User: My target is a DUF1878 domain-containing protein from Bacillales: MDLIKEVTLLRYQFRLMQSMIQSDEFPFYRFVIDYEFEEEQVNALRKILIAFHDRLTREEVSIFAQNDHLFSKFKLPLDMLYSPQKPNLDEFKLYITKIFYQEFELKYLLLSLKKQCIFVNVCDYLLEQLQISNKV
My starting nanobody is: QWQLVESGGGLVQAGGSLRLSCTASGFTFSELDVGWYRQTAGNEREWVAFIFSDGSILFADSVKGRFTISRDNAKNTVYLQMNSLKPEDTAVYYCATWDYEPKSQKSYWGQGTPVTVSS

Backbone model:
């Protein structure tokens, strides 16, 4: 099996599939593809968004995430993340810097999530704080 | 292994200041992420301030602008400077650090140092 031929074929097939898809329907998945996010990075982001959602809605926060290697891999401070306190933008930015080495504007990540209906209340909350923080 | 000891708690009048210390013994202190938490009776522990090994600092909204945090790697100590104290700051204050190694315990805590802010 020629690995280079396999990867080259997959890249061609992927470009064909991209041509067949309307990217405005899945803006977050497009963002993931464009910035080459890894699956574990997206999984860690989802865990953060779930925790922020639970903290914002004052639901019982799940703190028994045993054996989740993502916390070790990205050095996420669990006691802060699963705190019942309202989250804030600075906390979110910290988690983003621990998870992602890719360079992107946080505003566009959040807009892509919101437009794909992924944790809209969390996205709105963070976007509001980001607009206040960036207003001059 | 890692041991954390808090000091500096006490009784202070509203508007006053206190400086808490968290001294670590064990591993390489310069690599530790250290957080301050507080807990009042009947409530869950809440984080207050963090200082990370790369020098990043976070504050809870309730203390932002009133508290500062610093570290002295030569003394293996983190300081929480608490200014403009309010009665609602009354709590037992804990410092904590995390061992991110999957086989270890995830967090280590000090014994707590009580802070009382009288009106």
């Amino acid at each position: 099996m020629d690995l280079i031929k396999e990867v080259t074929l997959l890249r061609y097939q992927f470009r064909l599939m991209q041509s067949m898809i309307q990217s405005d329907e899945f803006p977050f998945y497009r963002f993931v593809i464009d910035y080459e996010f890894e699956e574990e990075q997206v999984n860690a982001l989802r865990k953060i968004l779930i925790a922020f959602h639970d903290r914002l809605t004052r639901e019982e926060v799940s703190i028994f995430a045993q054996n989740d290697h993502l916390f070790s891999k990205f050095k996420l401070p669990l006691d802060m993340l699963y705190s019942p306190q309202k989250p804030n933008l600075d906390e979110f930015k910290l988690y983003i810097t621990k998870i992602f080495y890719q360079e992107f504007e946080l505003k566009y990540l959040l807009l892509s999530l919101k437009k794909q209906c992924i944790f809209v209340n969390v996205c709105d909350y963070l976007l509001e704080q980001l607009q206040i923080s960036n207003k001059v | 292994q890692w041991q954390l000891v808090e000091s500096g708690g006490g009784l202070v009048q509203a508007g006053g200041s206190l400086r808490l210390s968290c001294t670590a013994s064990g591993f390489t202190f310069s690599e530790l992420d250290v957080g301050w938490y507080r807990q009042t009776a009947g409530n869950e522990r809440e984080w207050v301030a963090f200082i990370f090994s790369d020098g990043s600092i976070l504050f809870a909204d309730s203390v932002k602008g009133r508290f500062t945090i610093s570290r002295d790697n030569a003394k293996n100590t983190v300081y929480l400077q608490m200014n403009s104290l309010k009665p609602e700051d009354t709590a037992v204050y804990y410092c904590a650090t995390w061992d991110y190694e999957p086989k270890s315990q995830k967090s280590y805590w000090g014994q707590g140092t009580p802070v009382t802010v009288s009106s």
How does it sit?

Model: Every structure and outcome here is computed, with no laboratory measurement. Numbering is sequential along each chain, and residues are the binder's unless marked as the target's.

Framework Trp47 and CDR2 Phe50 and Leu58 surround target Met80, while Tyr37, Trp98 and Trp109 meet target Asp79. CDR3 Tyr100 lies against target Lys75 and Leu76, and Lys64 pairs with target Asp90.

User: Tyr100 and Pro102 both contact target Ser72. Is binding worse or better with p.Tyr100Asp+p.Pro102Thr?

Model: Predicted to be worse. No reliable pose emerges; losing the aromatic packing may contribute.

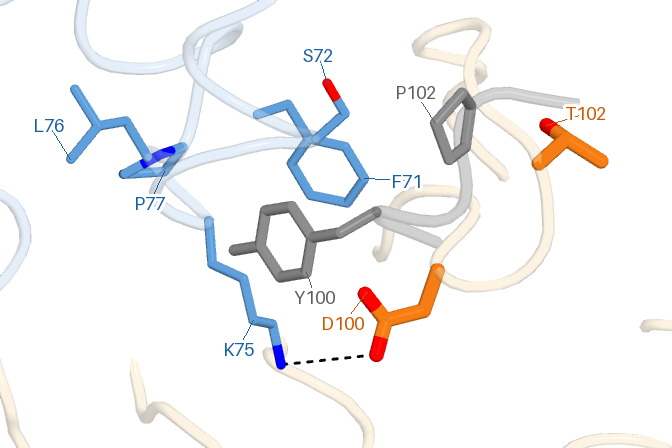
Swaps p.Tyr100Asp+p.Pro102Thr, old side chains gray and new orange, with target Phe71, Ser72 and Lys75 to Pro77 in blue. Each close-up shows one of several predicted models, with close polar atoms joined by dashes; a bond that most other predictions lack is treated as absent in the text.

User: Phe50 touches target Met80. With p.Phe50Trp, would the complex be more or less stable?

Model: More stable, as modelled, making this the running best. Trp50 reaches target Pro77 as well as Met80, probably covering more hydrophobic surface.

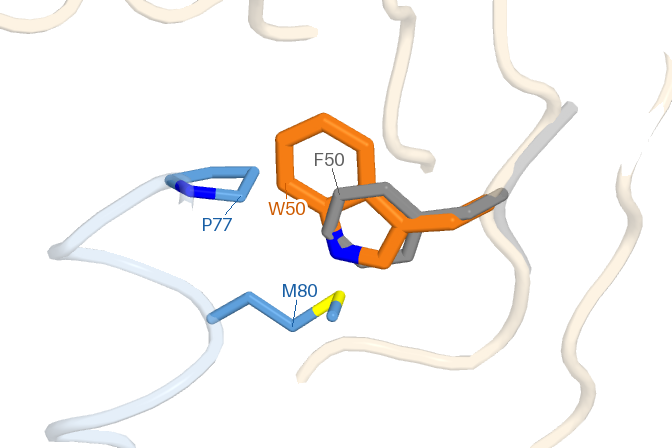
Swap p.Phe50Trp beside target Pro77 and Met80.

User: Leu58 contacts target Met80, Asp90, Glu91 and Leu94; Pro102 grazes target Asn67 and Ser72. Does p.Leu58Phe+p.Pro102Leu improve binding over the running best?

Model: No, predicted binding declines sharply. The pose is uncertain, though a rigid ring may crowd leucine's site.

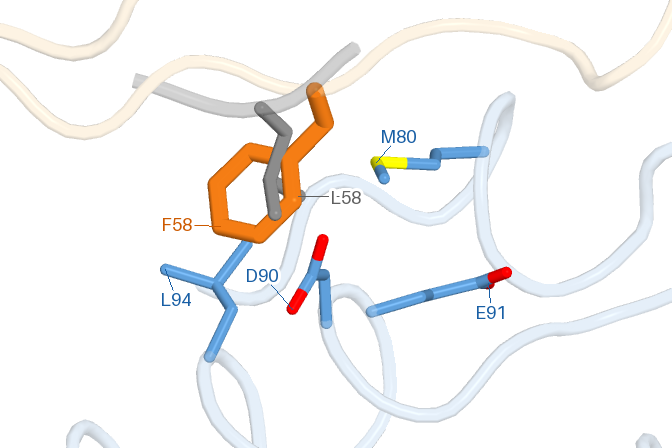
Swap p.Leu58Phe among target Met80, Asp90, Glu91 and Leu94.

User: Trp50 covers target Pro77 and Met80; CDR3 Gln105 hydrogen-bonds to the target backbone at Asn67 and Asp68. Should p.Trp50Tyr+p.Gln105His keep, gain or lose binding?

Model: It is expected to lose binding. Tyr50 keeps both partners, while His105 meets target Leu78, perhaps a poor trade for those hydrogen bonds.

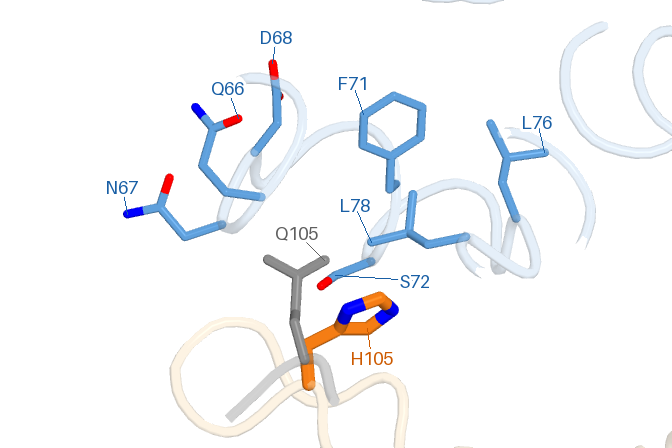
Swap p.Gln105His near target Asn67, Asp68 and Leu78.

User: CDR2 Phe59 brushes target Asn88, as Pro102 does target Ser72. Does p.Phe59Asn+p.Pro102Gln impair binding?

Model: Yes, severely, in the prediction. Gln102's backbone bonds to target Ser72, but Tyr37 and Trp47 lose hydrogen bonds to the target backbone, suggesting an indirect cost.

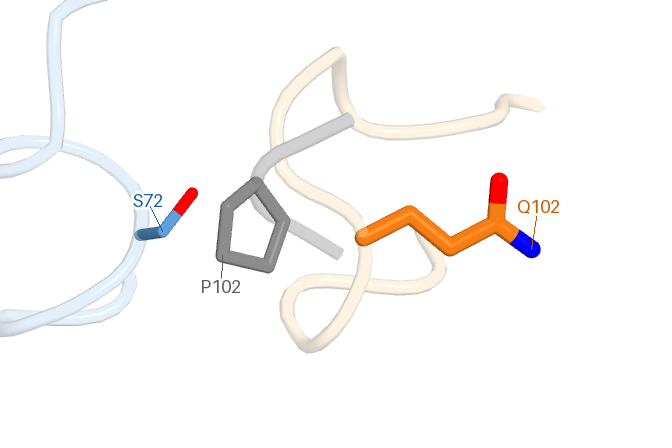
Swap p.Pro102Gln beside target Ser72.

User: Leu58 lies against target Met80, and Gln105 against target Asn67. Would p.Leu58Asn+p.Gln105Tyr improve our hit?

Model: No, a large predicted setback, without a dependable pose. Polar asparagine may suit leucine's partly hydrophobic site poorly.

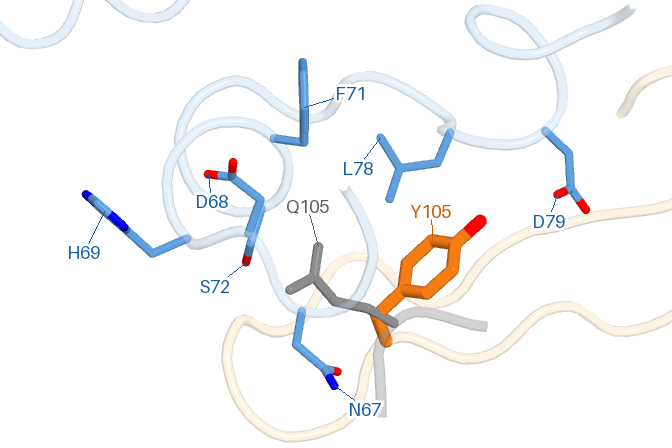
Swap p.Gln105Tyr overlaid on the earlier pose, near target Asn67, Asp68 and Leu78.

User: In CDR3, Lys103 has no steady contact and Ser104 skims target Asn67. Is binding worse or better with p.Lys103Asp+p.Ser104Gly?

Model: Better, by prediction; both join Trp50 in the running best. Neither new residue steadily touches the target, so contacts don't explain the gain.

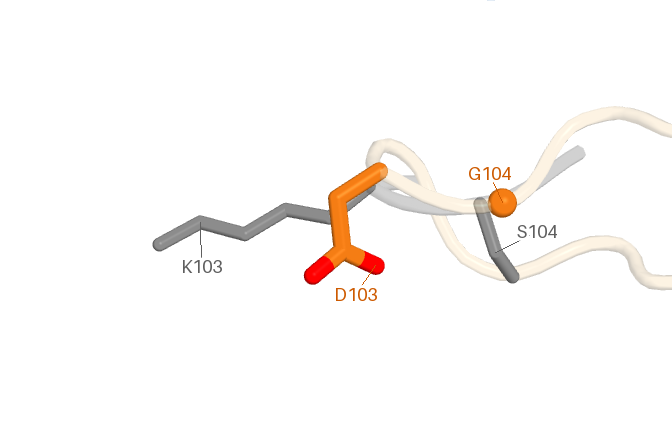
Swaps p.Lys103Asp+p.Ser104Gly, with no target residue close enough to draw.

User: In CDR2, Asp54 forms a salt bridge with target Lys98, and Ser56 grazes target Leu94. Would p.Asp54Gly+p.Ser56Asn make the complex more or less stable?

Model: Less stable, as computed. Asn56 rests against target Leu94, which probably cannot repay the lost charge pair.

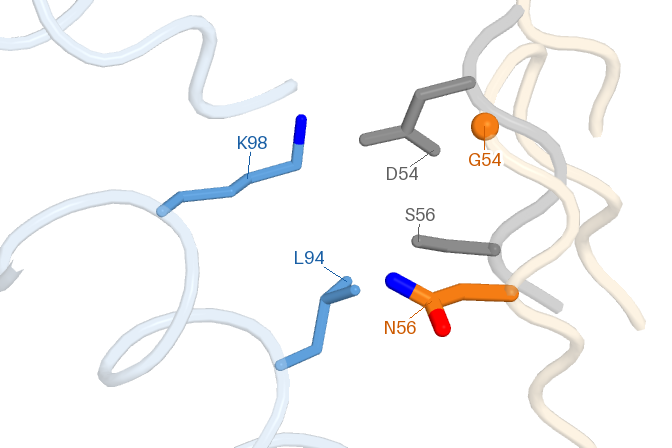
Swaps p.Asp54Gly+p.Ser56Asn beside target Leu94 and Lys98.

User: Ser56 skims target Leu94, and Phe59's backbone bonds to target Asn88. Does p.Ser56Tyr+p.Phe59Trp bind better than the running best?

Model: No, predicted binding falls steeply. No trustworthy pose results; the added bulk may not fit.

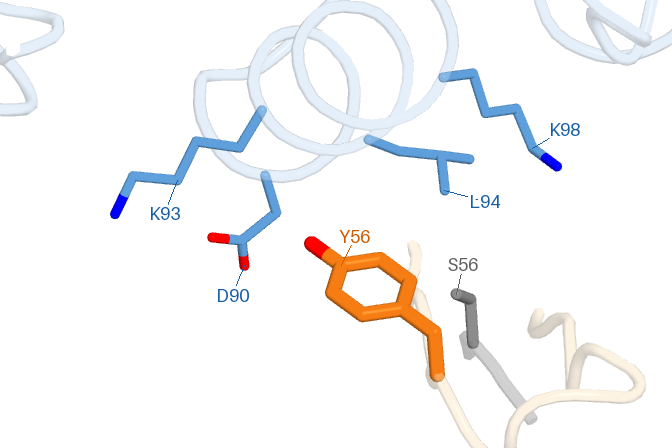
Swap p.Ser56Tyr near target Asp90, Lys93, Leu94 and Lys98.

User: CDR3 Glu101 just reaches target Ser72. Is p.Glu101Pro expected to keep, gain or lose binding?

Model: Expected to lose it. Pro101's backbone bonds to target Ser72, but Trp47's bond to target Met80 and Asp54's salt bridge disappear. A stiffer loop may shift distant contacts.

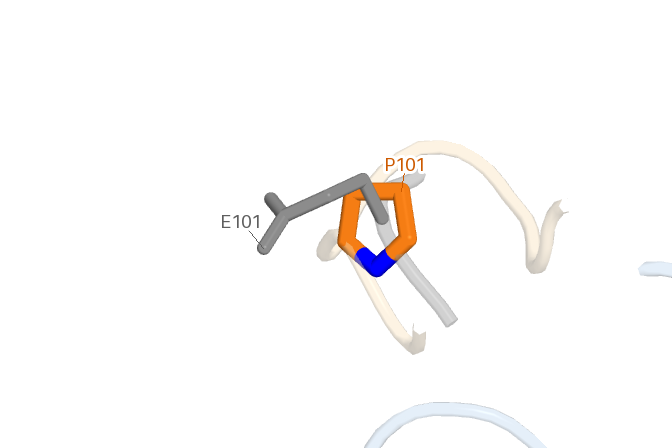
Swap p.Glu101Pro, with no target residue within drawing range.

User: Trp50 covers target Pro77 and Met80; Tyr100 lines target Lys75 to Pro77. Does p.Trp50Ile+p.Tyr100Val impair binding?

Model: Yes, modelled binding suffers greatly. Ile50 keeps only target Met80, and Val100 meets target Phe71. Both seem too small to cover target Pro77.

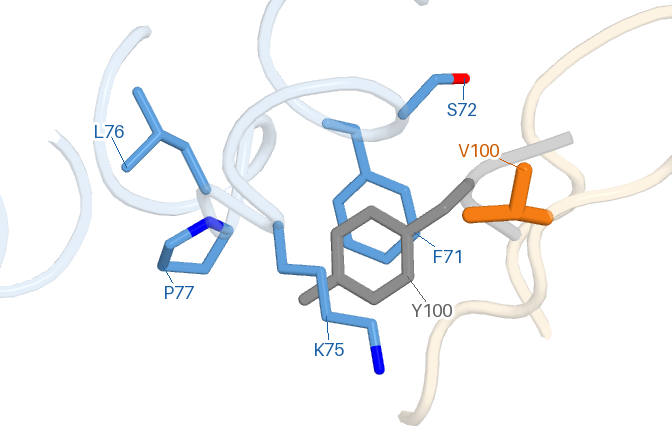
Swap p.Tyr100Val near target Phe71 and Lys75 to Pro77.

User: In CDR3, Trp98 spans target Pro77 to Asp79, while Lys106 has no steady partner. Would p.Trp98His+p.Lys106Pro improve our hit?

Model: No, a major computed setback. Both new residues contact target Asp79, but the pose shifts and Trp50 leaves target Pro77. The smaller ring or the proline may reseat the loop.

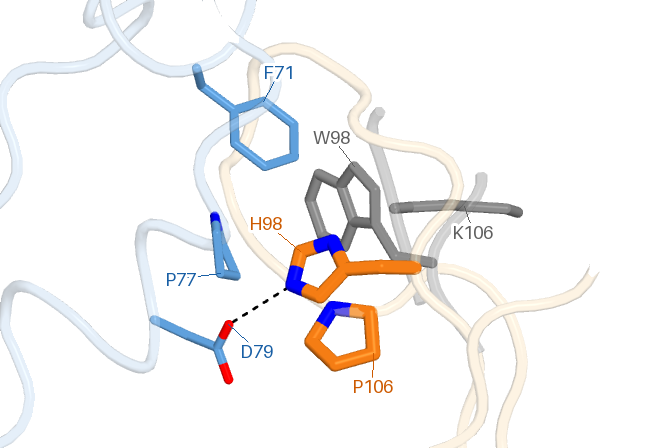
Swaps p.Trp98His+p.Lys106Pro near target Phe71, Pro77 and Asp79, with the old binder overlaid on the new pose.

User: Tyr100 hydrogen-bonds to target Ser72 and Lys75, and CDR3 Ser107 to target Asp79. Is binding worse or better with p.Tyr100Arg+p.Ser107Gly?

Model: Predicted to be far worse. The binder shifts, and neither new residue holds a contact. Flexible, charged arginine plausibly cannot replace the ring's packing.

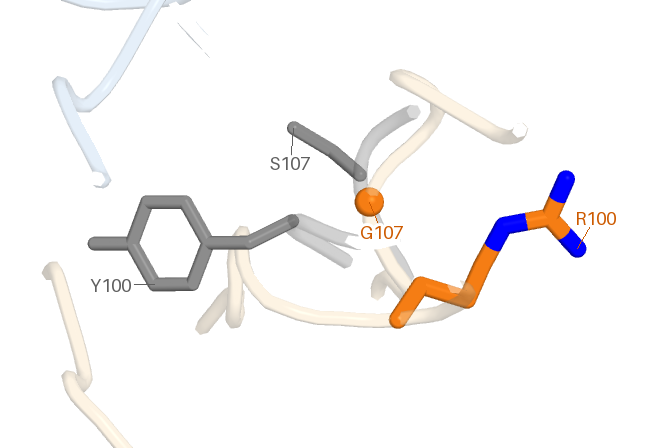
Swaps p.Tyr100Arg+p.Ser107Gly, with the old binder overlaid on the new pose and no target residue close enough to draw.

User: CDR2 Phe52 touches target Pro77, Met80, Leu94 and Lys98; Ser56 brushes target Leu94. Would p.Phe52Asp+p.Ser56Gln make the complex more or less stable?

Model: About equally stable, as modelled, so the running best stays. Asp52 takes over Asp54's bridge to target Lys98, while Gln56 touches target Leu94 and bonds to target Thr97, perhaps offsetting the lost ring.

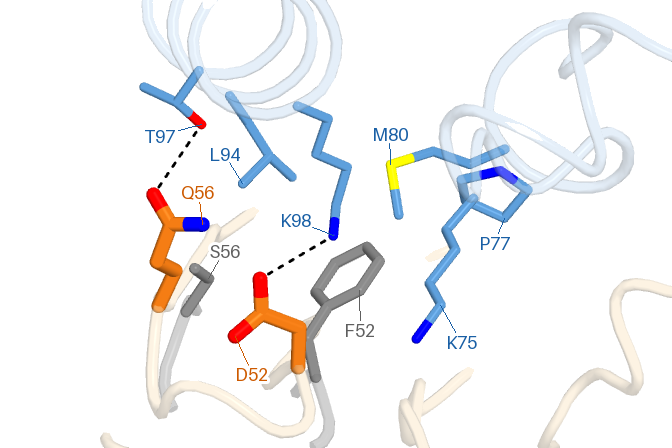
Swaps p.Phe52Asp+p.Ser56Gln near target Pro77, Met80, Leu94, Thr97 and Lys98.

User: Tyr100's hydroxyl bonds to the backbone of target Lys75. Does p.Tyr100Phe improve binding over the running best?

Model: No, computed binding drops sharply. Phe100 touches target Ser72 and Lys75 but loses that bond and the packing against target Leu76 and Pro77. The hydroxyl probably helps position the ring.

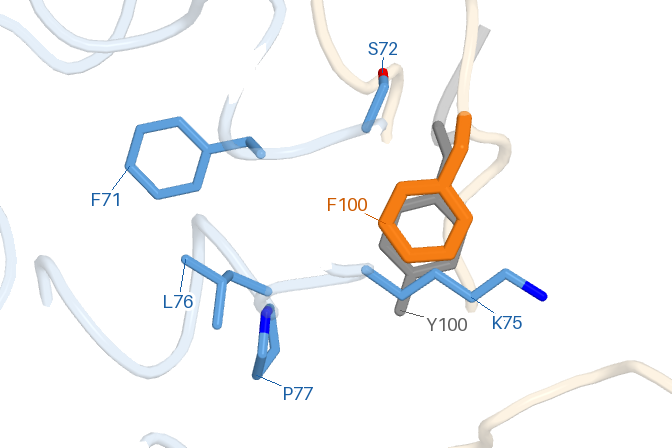
Swap p.Tyr100Phe beside target Ser72 and Lys75 to Pro77.

User: Asp54 pairs with target Lys98; Leu58 contacts target Met80, Asp90 and Glu91. Should p.Asp54Arg+p.Leu58Asp keep, gain or lose binding?

Model: A heavy loss is predicted, with no convincing pose. Each swap would bring like charges together, so repulsion is plausible.

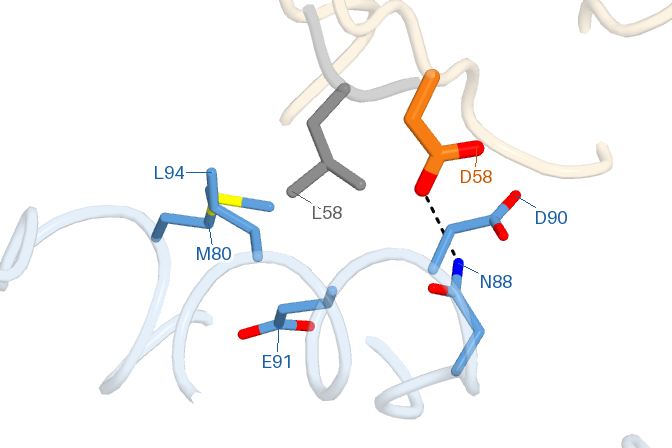
Swap p.Leu58Asp near target Met80, Asp90 and Glu91.

User: CDR1 Asp33 grazes target Lys75, which Tyr100 also contacts. Does p.Asp33Glu+p.Tyr100Leu impair binding?

Model: Yes, badly, by prediction. Glu33 has no steady partner, and Leu100, like valine, meets target Phe71 instead. Hydrophobicity alone seems insufficient here.

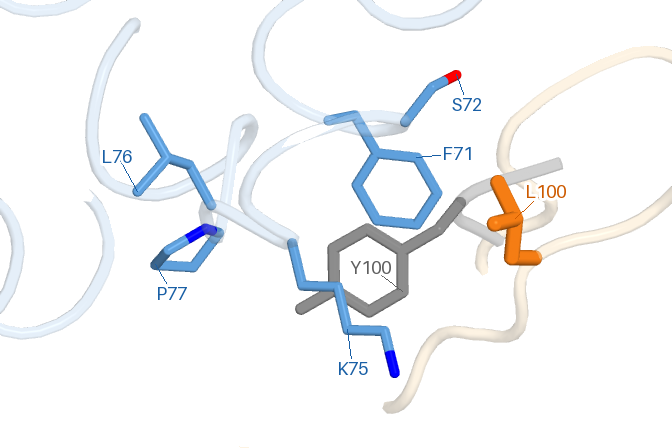
Swap p.Tyr100Leu near target Phe71 and Lys75 to Pro77.

User: Trp50 covers target Pro77 and Met80, and Ser107 bonds to target Asp79. Would p.Trp50Phe+p.Ser107Gly improve our hit?

Model: Yes, a predicted improvement and the new running best. Phe50 keeps only target Met80 and Gly107 loses contact, but Trp98 gains a hydrogen bond to target Asp79, and Tyr37 one to target Met80's backbone. Glycine may let neighbours settle, though neither swap is isolated in this background.

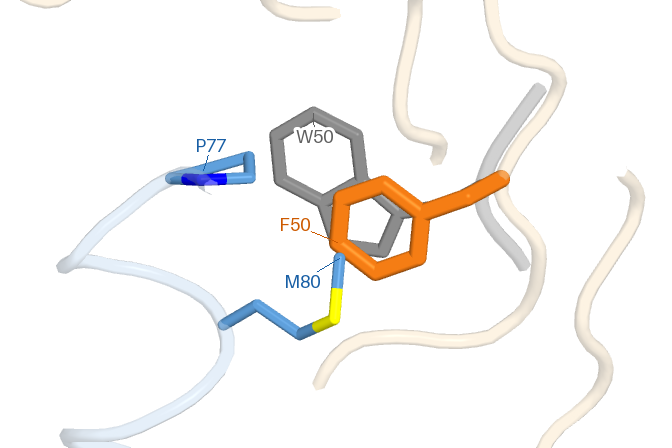
Swap p.Trp50Phe beside target Pro77 and Met80.

User: Which mutant ranks highest overall?

Model: That one, predicted to be far better than the start. Its net change is p.Lys103Asp+p.Ser104Gly+p.Ser107Gly: QWQLVESGGGLVQAGGSLRLSCTASGFTFSELDVGWYRQTAGNEREWVAFIFSDGSILFADSVKGRFTISRDNAKNTVYLQMNSLKPEDTAVYYCATWDYEPDGQKGYWGQGTPVTVSS

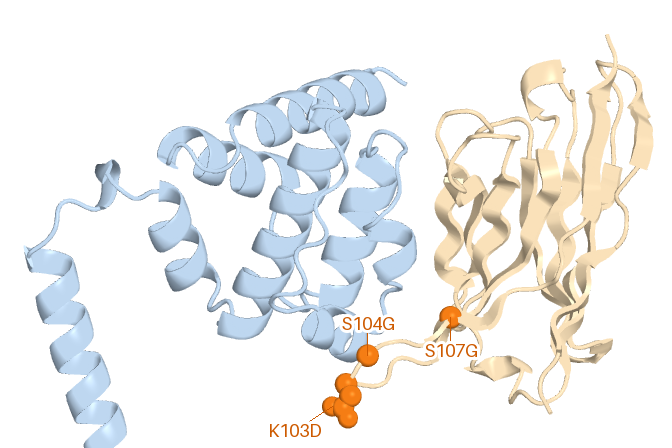
The final complex, target pale blue and binder pale orange, with side chains differing from the start as orange spheres.

User: What does this target want from a binder?

Model: The predictions favor aromatic cover over target Pro77 to Met80, from Tyr37, Trp47, Phe52, Trp98, Trp109 and phenylalanine or tryptophan at 50. They favor tyrosine at 100, where even phenylalanine falls far short, and leucine at 58. Polar contacts complete the interface: Asp54 with target Lys98, Lys64 with target Asp90, and Gln105 with the target backbone.

In CDR3, they favor Asp103, Gly104 and Gly107, which lack steady contacts and appear only in paired swaps. Phe52 can give way to aspartate alongside Gln56. They disfavor proline at 101 and, judging from paired swaps, shrinking Trp98, adding bulky rings at 56 or 58, and facing target Lys98, Asp90 or Glu91 with like charges.